# Nanobody variants against the specificity protein MPN_089

The starting design is a 120-residue nanobody (VHH) modelled against the bacterial type I restriction enzyme specificity protein MPN_089.

Target sequence: MCKIVNLFRGEYITRKNTNKGTIPVILGGQEPAYYIDKYNHDGEVVVVSRSGASAGFVSYWNQKVFITDGFGYEGKRELITEKYLYYVLKNIEIDLSLMKRGAGVPHINVQALGRIKLSIPSVLKQQRIAGILDRFDDLCNDLTLELLAEIEARQKRYEYYRDKLLSF

Starting design: EVQLVESGGGVVQPGGSLRLSCAASGFTISIVVLYWYRQAAGIERELIASITRSGNTNYVDSVKGRFTISRDNSENTMYLQMNSLRAEDTGLYYCAAQSFLRYIPGKQYWGQGTLVTVSS

This is the structural model for those sequences.
């Protein structure tokens, strides 16, 4: 891995010492931790969370972000795309989470991440694979949102009729 | 089908106000993070405001104190109240939504945009 990517380490900040803004702070987990007015990365990046219960979590960003407790990766030119790197690392995310070590709050060792062996086809093939996976991800996101809306609608109907039936 | 439709754009004089709406269908807005973006001619689309699932609001410095993002979950609609409008606020305004509920980070869903023109 280390031979095909450029590493950007996160920077320490505290929420108290930041100004509110629109730039997501990437601190592990699916949703941004909070939003500030500064960034330390702009463009495509794959972030691997470093610490705690979210250690090894993989996310992809293509915007201004502030990476704090994690490792940002860009593909080296003509070797690997960020979107392909995202899908490969996401596919082994459980293995990444198992790499965490240390007493107290567990951390992922950056040197161990760099030693991961990846299957690297041509950039053209990477783009084809990532394009297929993007289309599947889009379908899954659309279905998830639509199903949750339907579940909520059914729950509201149930609650309405339950309340009517139990009123005397 | 997931859809977002903006409305409320128009022509207004400097110092005036507009209220933009973003109506959502195919999902409930309570489960996503919602955004307003602005695109002036010849420049890249700029994120100007966001509202989280918990209702926490965020703004860029150029609109703080003048613009207010809000949502009404019962109408499944997000709003942008724009006050003290300036010529530099002219542009195409987009709403966007993003889900963080799945294991895979969600793509942003976009509206078609509504035009705001601030001119004397």

Numbering is sequential along each chain. The binder's CDR1 loop lies against the target's helical residues L145 to E152, CDR2 reaches target K20, T22, E31 and Y35, and CDR3 spans target Q30 to P32 and the helical surface from D137 to L145. All structures and outcomes here come from computation rather than measurement. Each candidate is compared with its template, the best design so far.

## K to T at position 107

With K to T at position 107, predicted affinity falls below the template's. In CDR3, K107 rests against target D138 and forms a salt bridge with it. Threonine is short and neutral, so losing that pairing is a likely cause, although the candidate has no reliable pose. K107 stays.

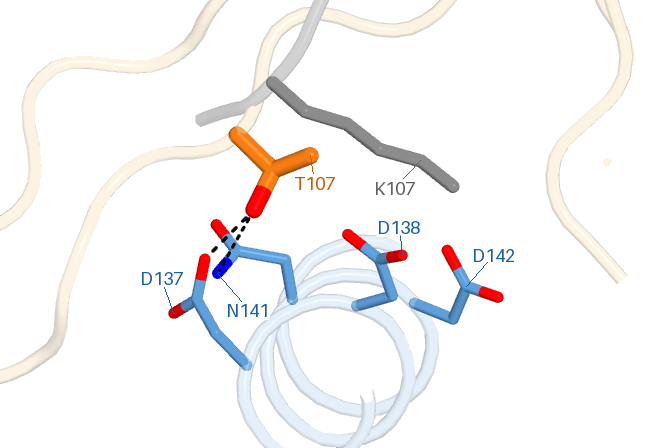
K to T at position 107, with the old side chain gray, the new one orange and target D137, D138, N141 and D142 blue. The close-ups each come from a single predicted structure, whose polar contacts are dashed; only those that persist from model to model count as bonds in the text.

## R to G at position 53

R to G at position 53 leaves the nanobody a weaker predicted binder. R53 gives CDR2 a salt bridge to target E31, which glycine cannot make. The model cannot place this candidate with confidence, so the value of the charge pair is an inference. The template keeps R53.

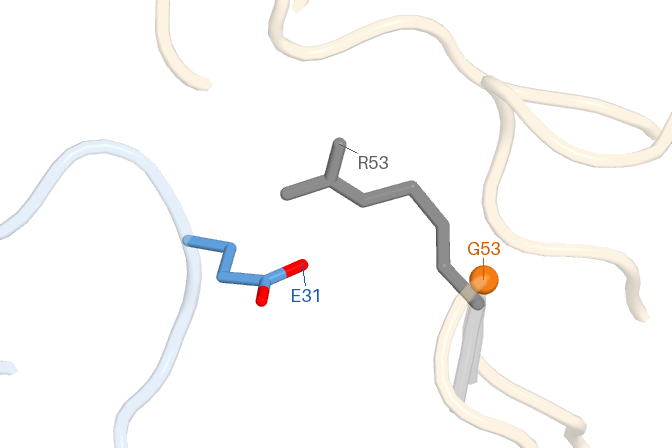
R to G at position 53, beside target E31.

## I to F at position 104

Within the binder, I to F at position 104 increases predicted affinity. Isoleucine lies against target D137, whereas phenylalanine meets target C140, plausibly a better partner for a nonpolar side chain. Binder F100 and L101 gain backbone hydrogen bonds to target Q30, while binder Y103 loses its packing against target K90. This candidate becomes the template.

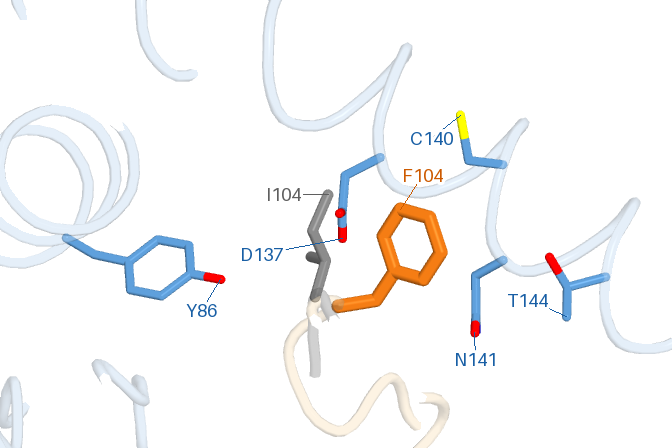
I to F at position 104, with target Y86, D137 and C140.

## F to I at position 27

Introducing F to I at position 27 sharply decreases predicted affinity. In CDR1, F27 covers target L145; with isoleucine, no dependable pose emerges. Both residues are hydrophobic, which suggests that the ring's reach or flat shape matters. F27 is retained.

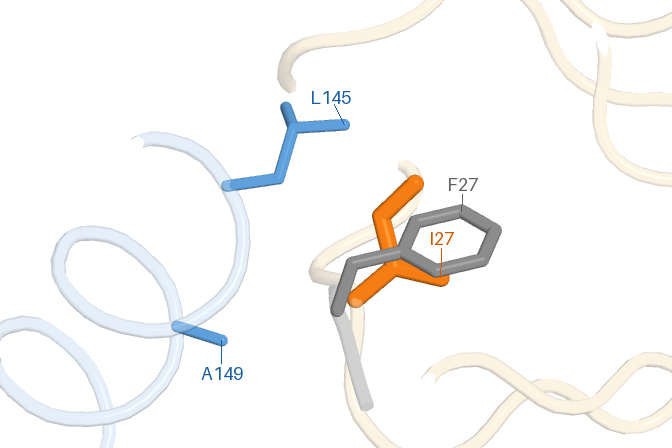
F to I at position 27, with target L145 and A149.

## Y to D at position 109

The mutation is Y to D at position 109, and a large predicted impairment of binding follows. Y109 hydrogen-bonds to target D142 and leans on both D142 and L145. The candidate's placement is uncertain, but aspartate would remove the ring and bring a negative charge toward an acidic surface. Y109 stays.

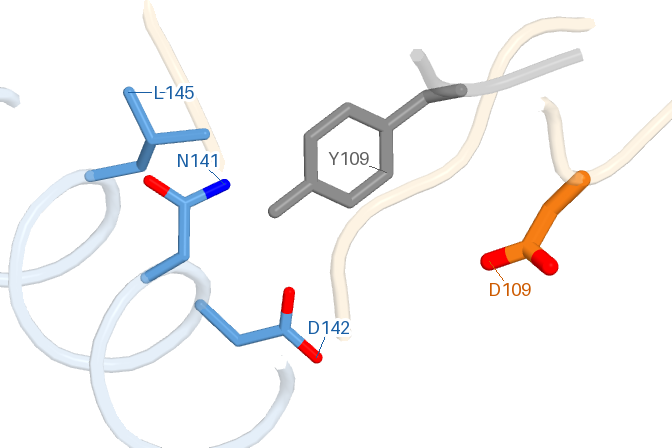
Y to D at position 109, laid onto the template's pose, with target N141, D142 and L145.

## N to Y at position 58, Y to Q at 59 and K to R at 107

With N to Y at position 58, Y to Q at 59 and K to R at 107, computed affinity is greatly diminished. In the template, N58 sits against target G21, T22 and Y35, Y59 only grazes target G21 and T22, and K107 pairs with target D138 and D142.

Arginine preserves the charge, while tyrosine at 58 might crowd its neighbours. Without a trustworthy pose or separate variants, no single mutation can be blamed. None is carried forward.

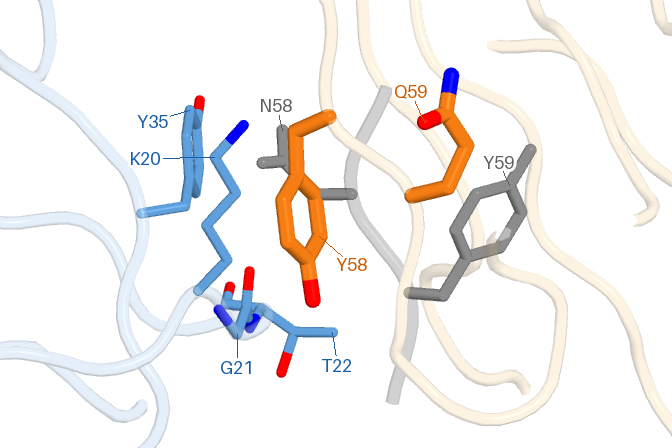
N to Y at position 58 and Y to Q at 59, with target K20, G21, T22 and Y35.

## F to M at position 100

F to M at position 100 makes a much weaker predicted binder. F100 nestles against target Q30, E31, P32 and W61, and its backbone bonds to Q30. Proline and tryptophan offer good surfaces for an aromatic ring, which flexible methionine probably covers less well. The candidate finds no convincing pose, and F100 remains.

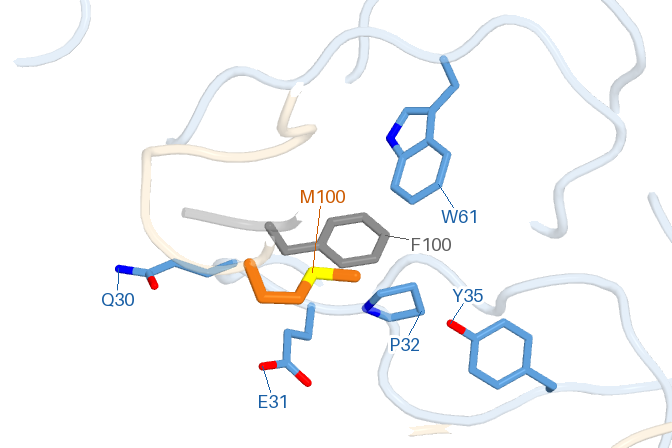
F to M at position 100, with target Q30, E31, P32 and W61.

## F to Y at position 104

The F to Y change at position 104 does not appreciably alter predicted affinity. Tyrosine keeps the contact with target C140 and adds one with target D137. The extra hydroxyl appears tolerated without clear benefit, so the template keeps F104.

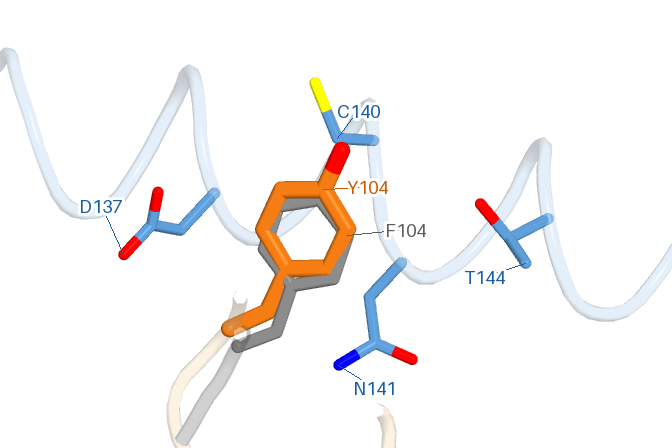
F to Y at position 104, with target D137 and C140.

## T to I at position 28, L to H at 101 and F to L at 104

Introducing T to I at position 28, L to H at 101 and F to L at 104 greatly lowers modelled affinity. Isoleucine cannot reproduce the hydrogen bond from T28 to target E152. Histidine adds polarity where L101 meets target T144, and leucine removes the ring beside target C140. Any of these could contribute, and the pose is too uncertain to distinguish them. The template is unchanged.

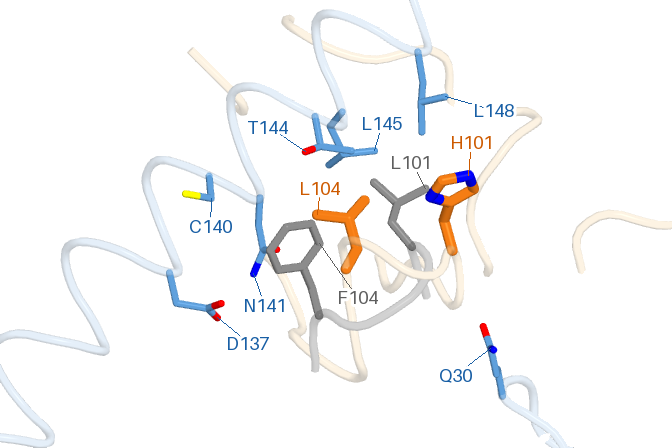
F to L at position 104 and L to H at 101, with target Q30, C140 and T144.

## G to P at position 106

The mutation is G to P at position 106, and the predicted result is enhanced binding. Glycine has no persistent contact, whereas proline rests on target W61. Proline also restricts the backbone and may help hold CDR3 in shape.

Binder Q98 gains a hydrogen bond to target Q63, and binder L101 and F104 reach target N141 and D137, respectively. Packing is lost between binder T28 and target E152, and between binder N58 and V60 and target T22. P106 enters the template.

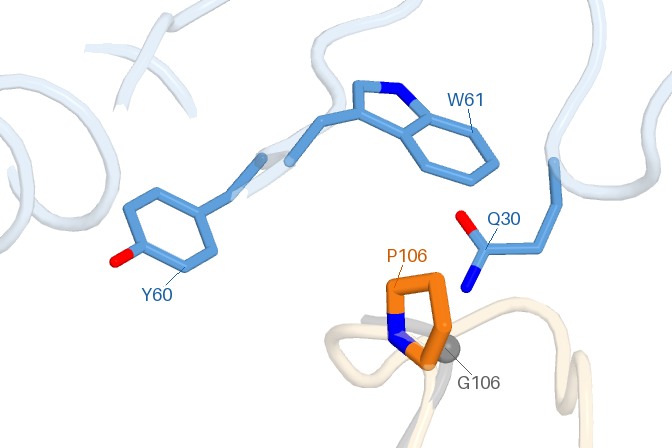
G to P at position 106, with target Q30, Y60 and W61.

## P to Y at position 105

With P to Y at position 105, predicted affinity stays near the template's. Proline touches target Y86 and D137. Tyrosine keeps both, reaches target Y60 and hydrogen-bonds to target D138, with backbone hydrogen bonds to target Y86, D137 and N141. These richer contacts do not explain the flat outcome. P105 stays in the template.

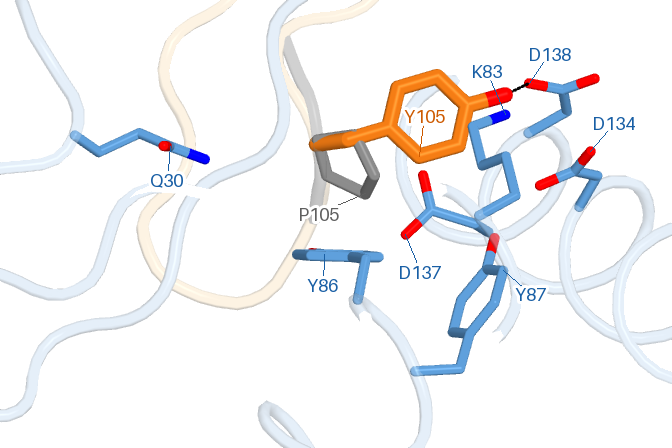
P to Y at position 105, with target Y86, D137 and D138.

## L to H at position 101

L to H at position 101, made alone, leaves a weaker predicted binder. Leucine lies across target N141, T144 and L145 and has a backbone hydrogen bond to target Q30. Histidine hydrogen-bonds to N141 and keeps T144 but loses L145 and Q30. The new polar bond apparently does not repay these losses, and the mutation is dropped.

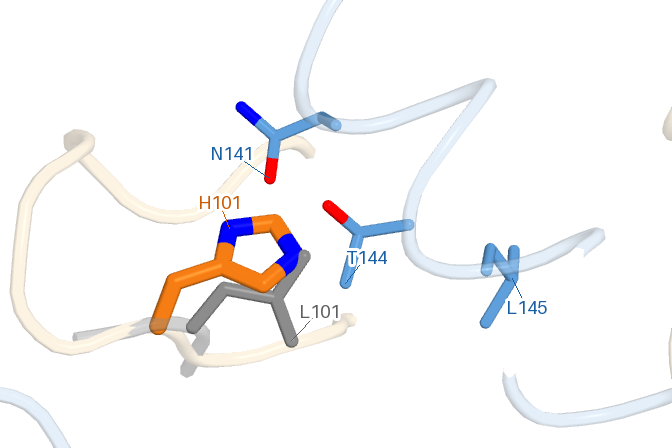
L to H at position 101, with target N141, T144 and L145.

## L to G at position 101

Within the binder, L to G at position 101 decreases expected affinity. Glycine maintains none of leucine's contacts, and binder Y109 also loses its packing against target D142. As with histidine, the result suggests that this helical surface prefers a substantial nonpolar side chain. The template is unchanged.

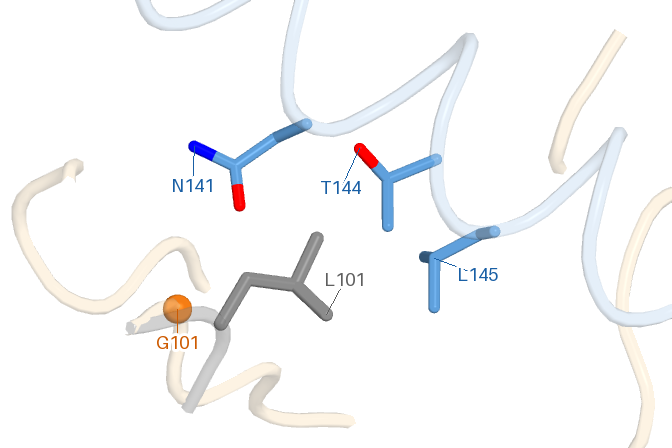
L to G at position 101, with target N141, T144 and L145.

## I to M at position 31, S to T at 99 and L to F at 101

Introducing I to M at position 31, S to T at 99 and L to F at 101 raises predicted affinity. M31 keeps contact with target L148 but gives up L145. T99, like serine, hydrogen-bonds to target N141 and touches L145. F101 loses the backbone bond to target Q30 but extends leucine's footprint to target L148.

Broader nonpolar coverage may help, although this comparison cannot divide the credit. All three mutations enter the template.

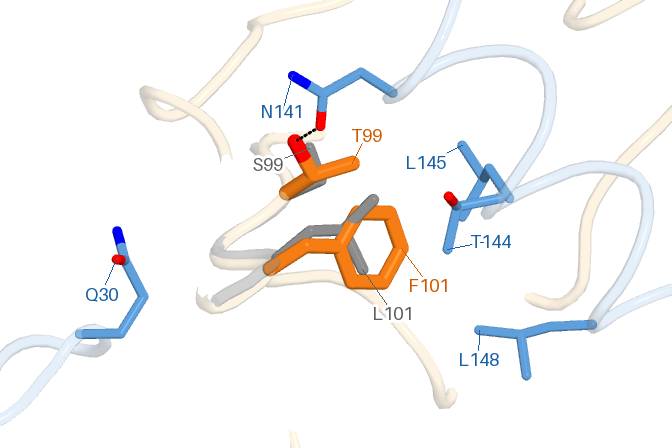
L to F at position 101 and S to T at 99, with target N141, T144, L145 and L148.

## F to L at position 101

The mutation is F to L at position 101, and predicted binding is impaired. Leucine recovers the backbone bond to target Q30 but now covers only target N141 and T144, losing L145 and L148. Because M31 and T99 remain, this reversal isolates a benefit of phenylalanine in this background, probably its reach across the target leucines. F101 stays.

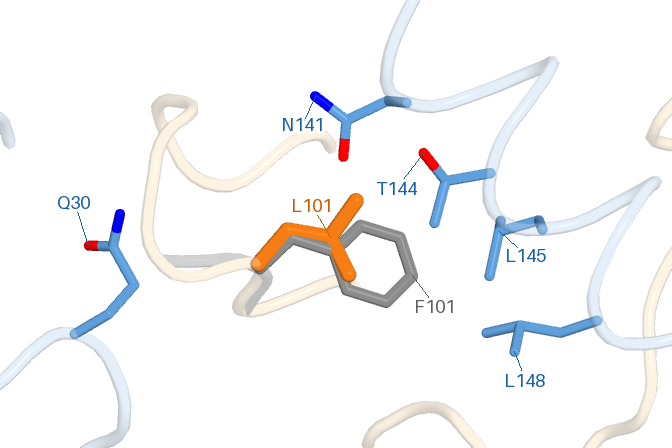
F to L at position 101, with target Q30, N141, T144, L145 and L148.

## P to I at position 105

With P to I at position 105, predicted affinity improves over the template. Isoleucine retains proline's contacts with target Y86, D137 and N141, reaches target Y60 and K83, and adds a backbone hydrogen bond to D137. Binder R102 gains a backbone bond to target K90.

Replacing proline frees a backbone NH, but tyrosine does so too without a gain, so the fit of the branched aliphatic side chain may be the difference. I105 is carried forward.

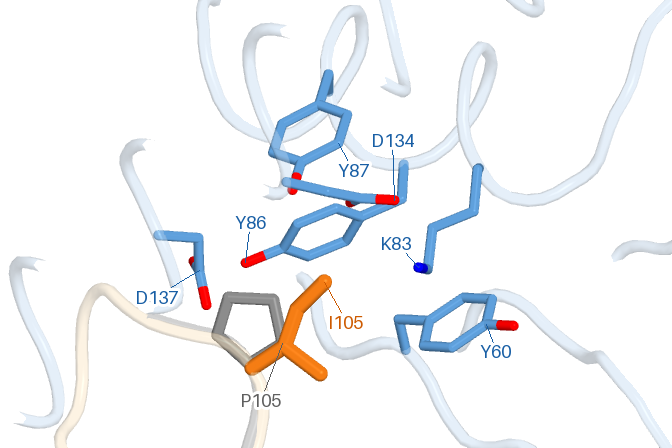
P to I at position 105, with target Y60, K83, Y86 and D137.

## The resulting design and the target's preferences

The best design overall carries M31, T99, F101, F104, I105 and P106. Its predicted binding is far better than the starting design's, and its interface is modelled with confidence.

Final design: EVQLVESGGGVVQPGGSLRLSCAASGFTISMVVLYWYRQAAGIERELIASITRSGNTNYVDSVKGRFTISRDNSENTMYLQMNSLRAEDTGLYYCAAQTFFRYFIPKQYWGQGTLVTVSS

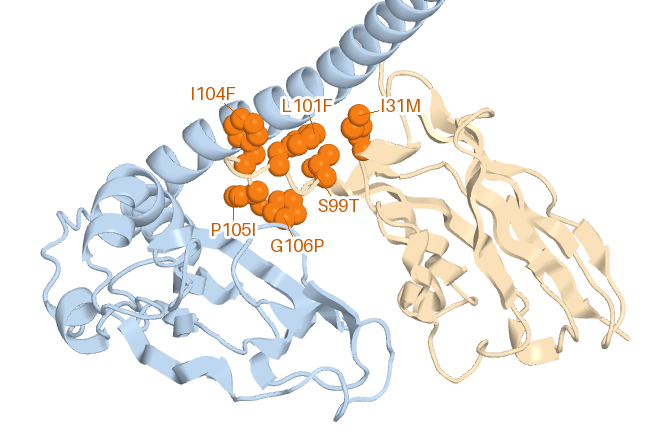
The final complex, with the target pale blue, the binder pale orange and side chains that differ from the start as orange spheres.

The predictions favor a hydrophobic CDR3 with aromatic rings at position 100 against target P32 and W61, at 101 across target T144, L145 and L148, and at 104 beside target C140, where phenylalanine and tyrosine serve about equally. They also favor isoleucine at 105 near target Y86 and proline at 106 against target W61. Around this core, binder F27 and Y109 cover target L145, while positive side chains at 53 and 107 pair with target E31 and the acidic D138/D142 patch, respectively.

The changes to avoid, by the same predictions, are removing those positive charges, replacing the rings at 27, 100 or 101 with nonaromatic side chains, putting glycine or histidine at 101, and placing an acid at 109.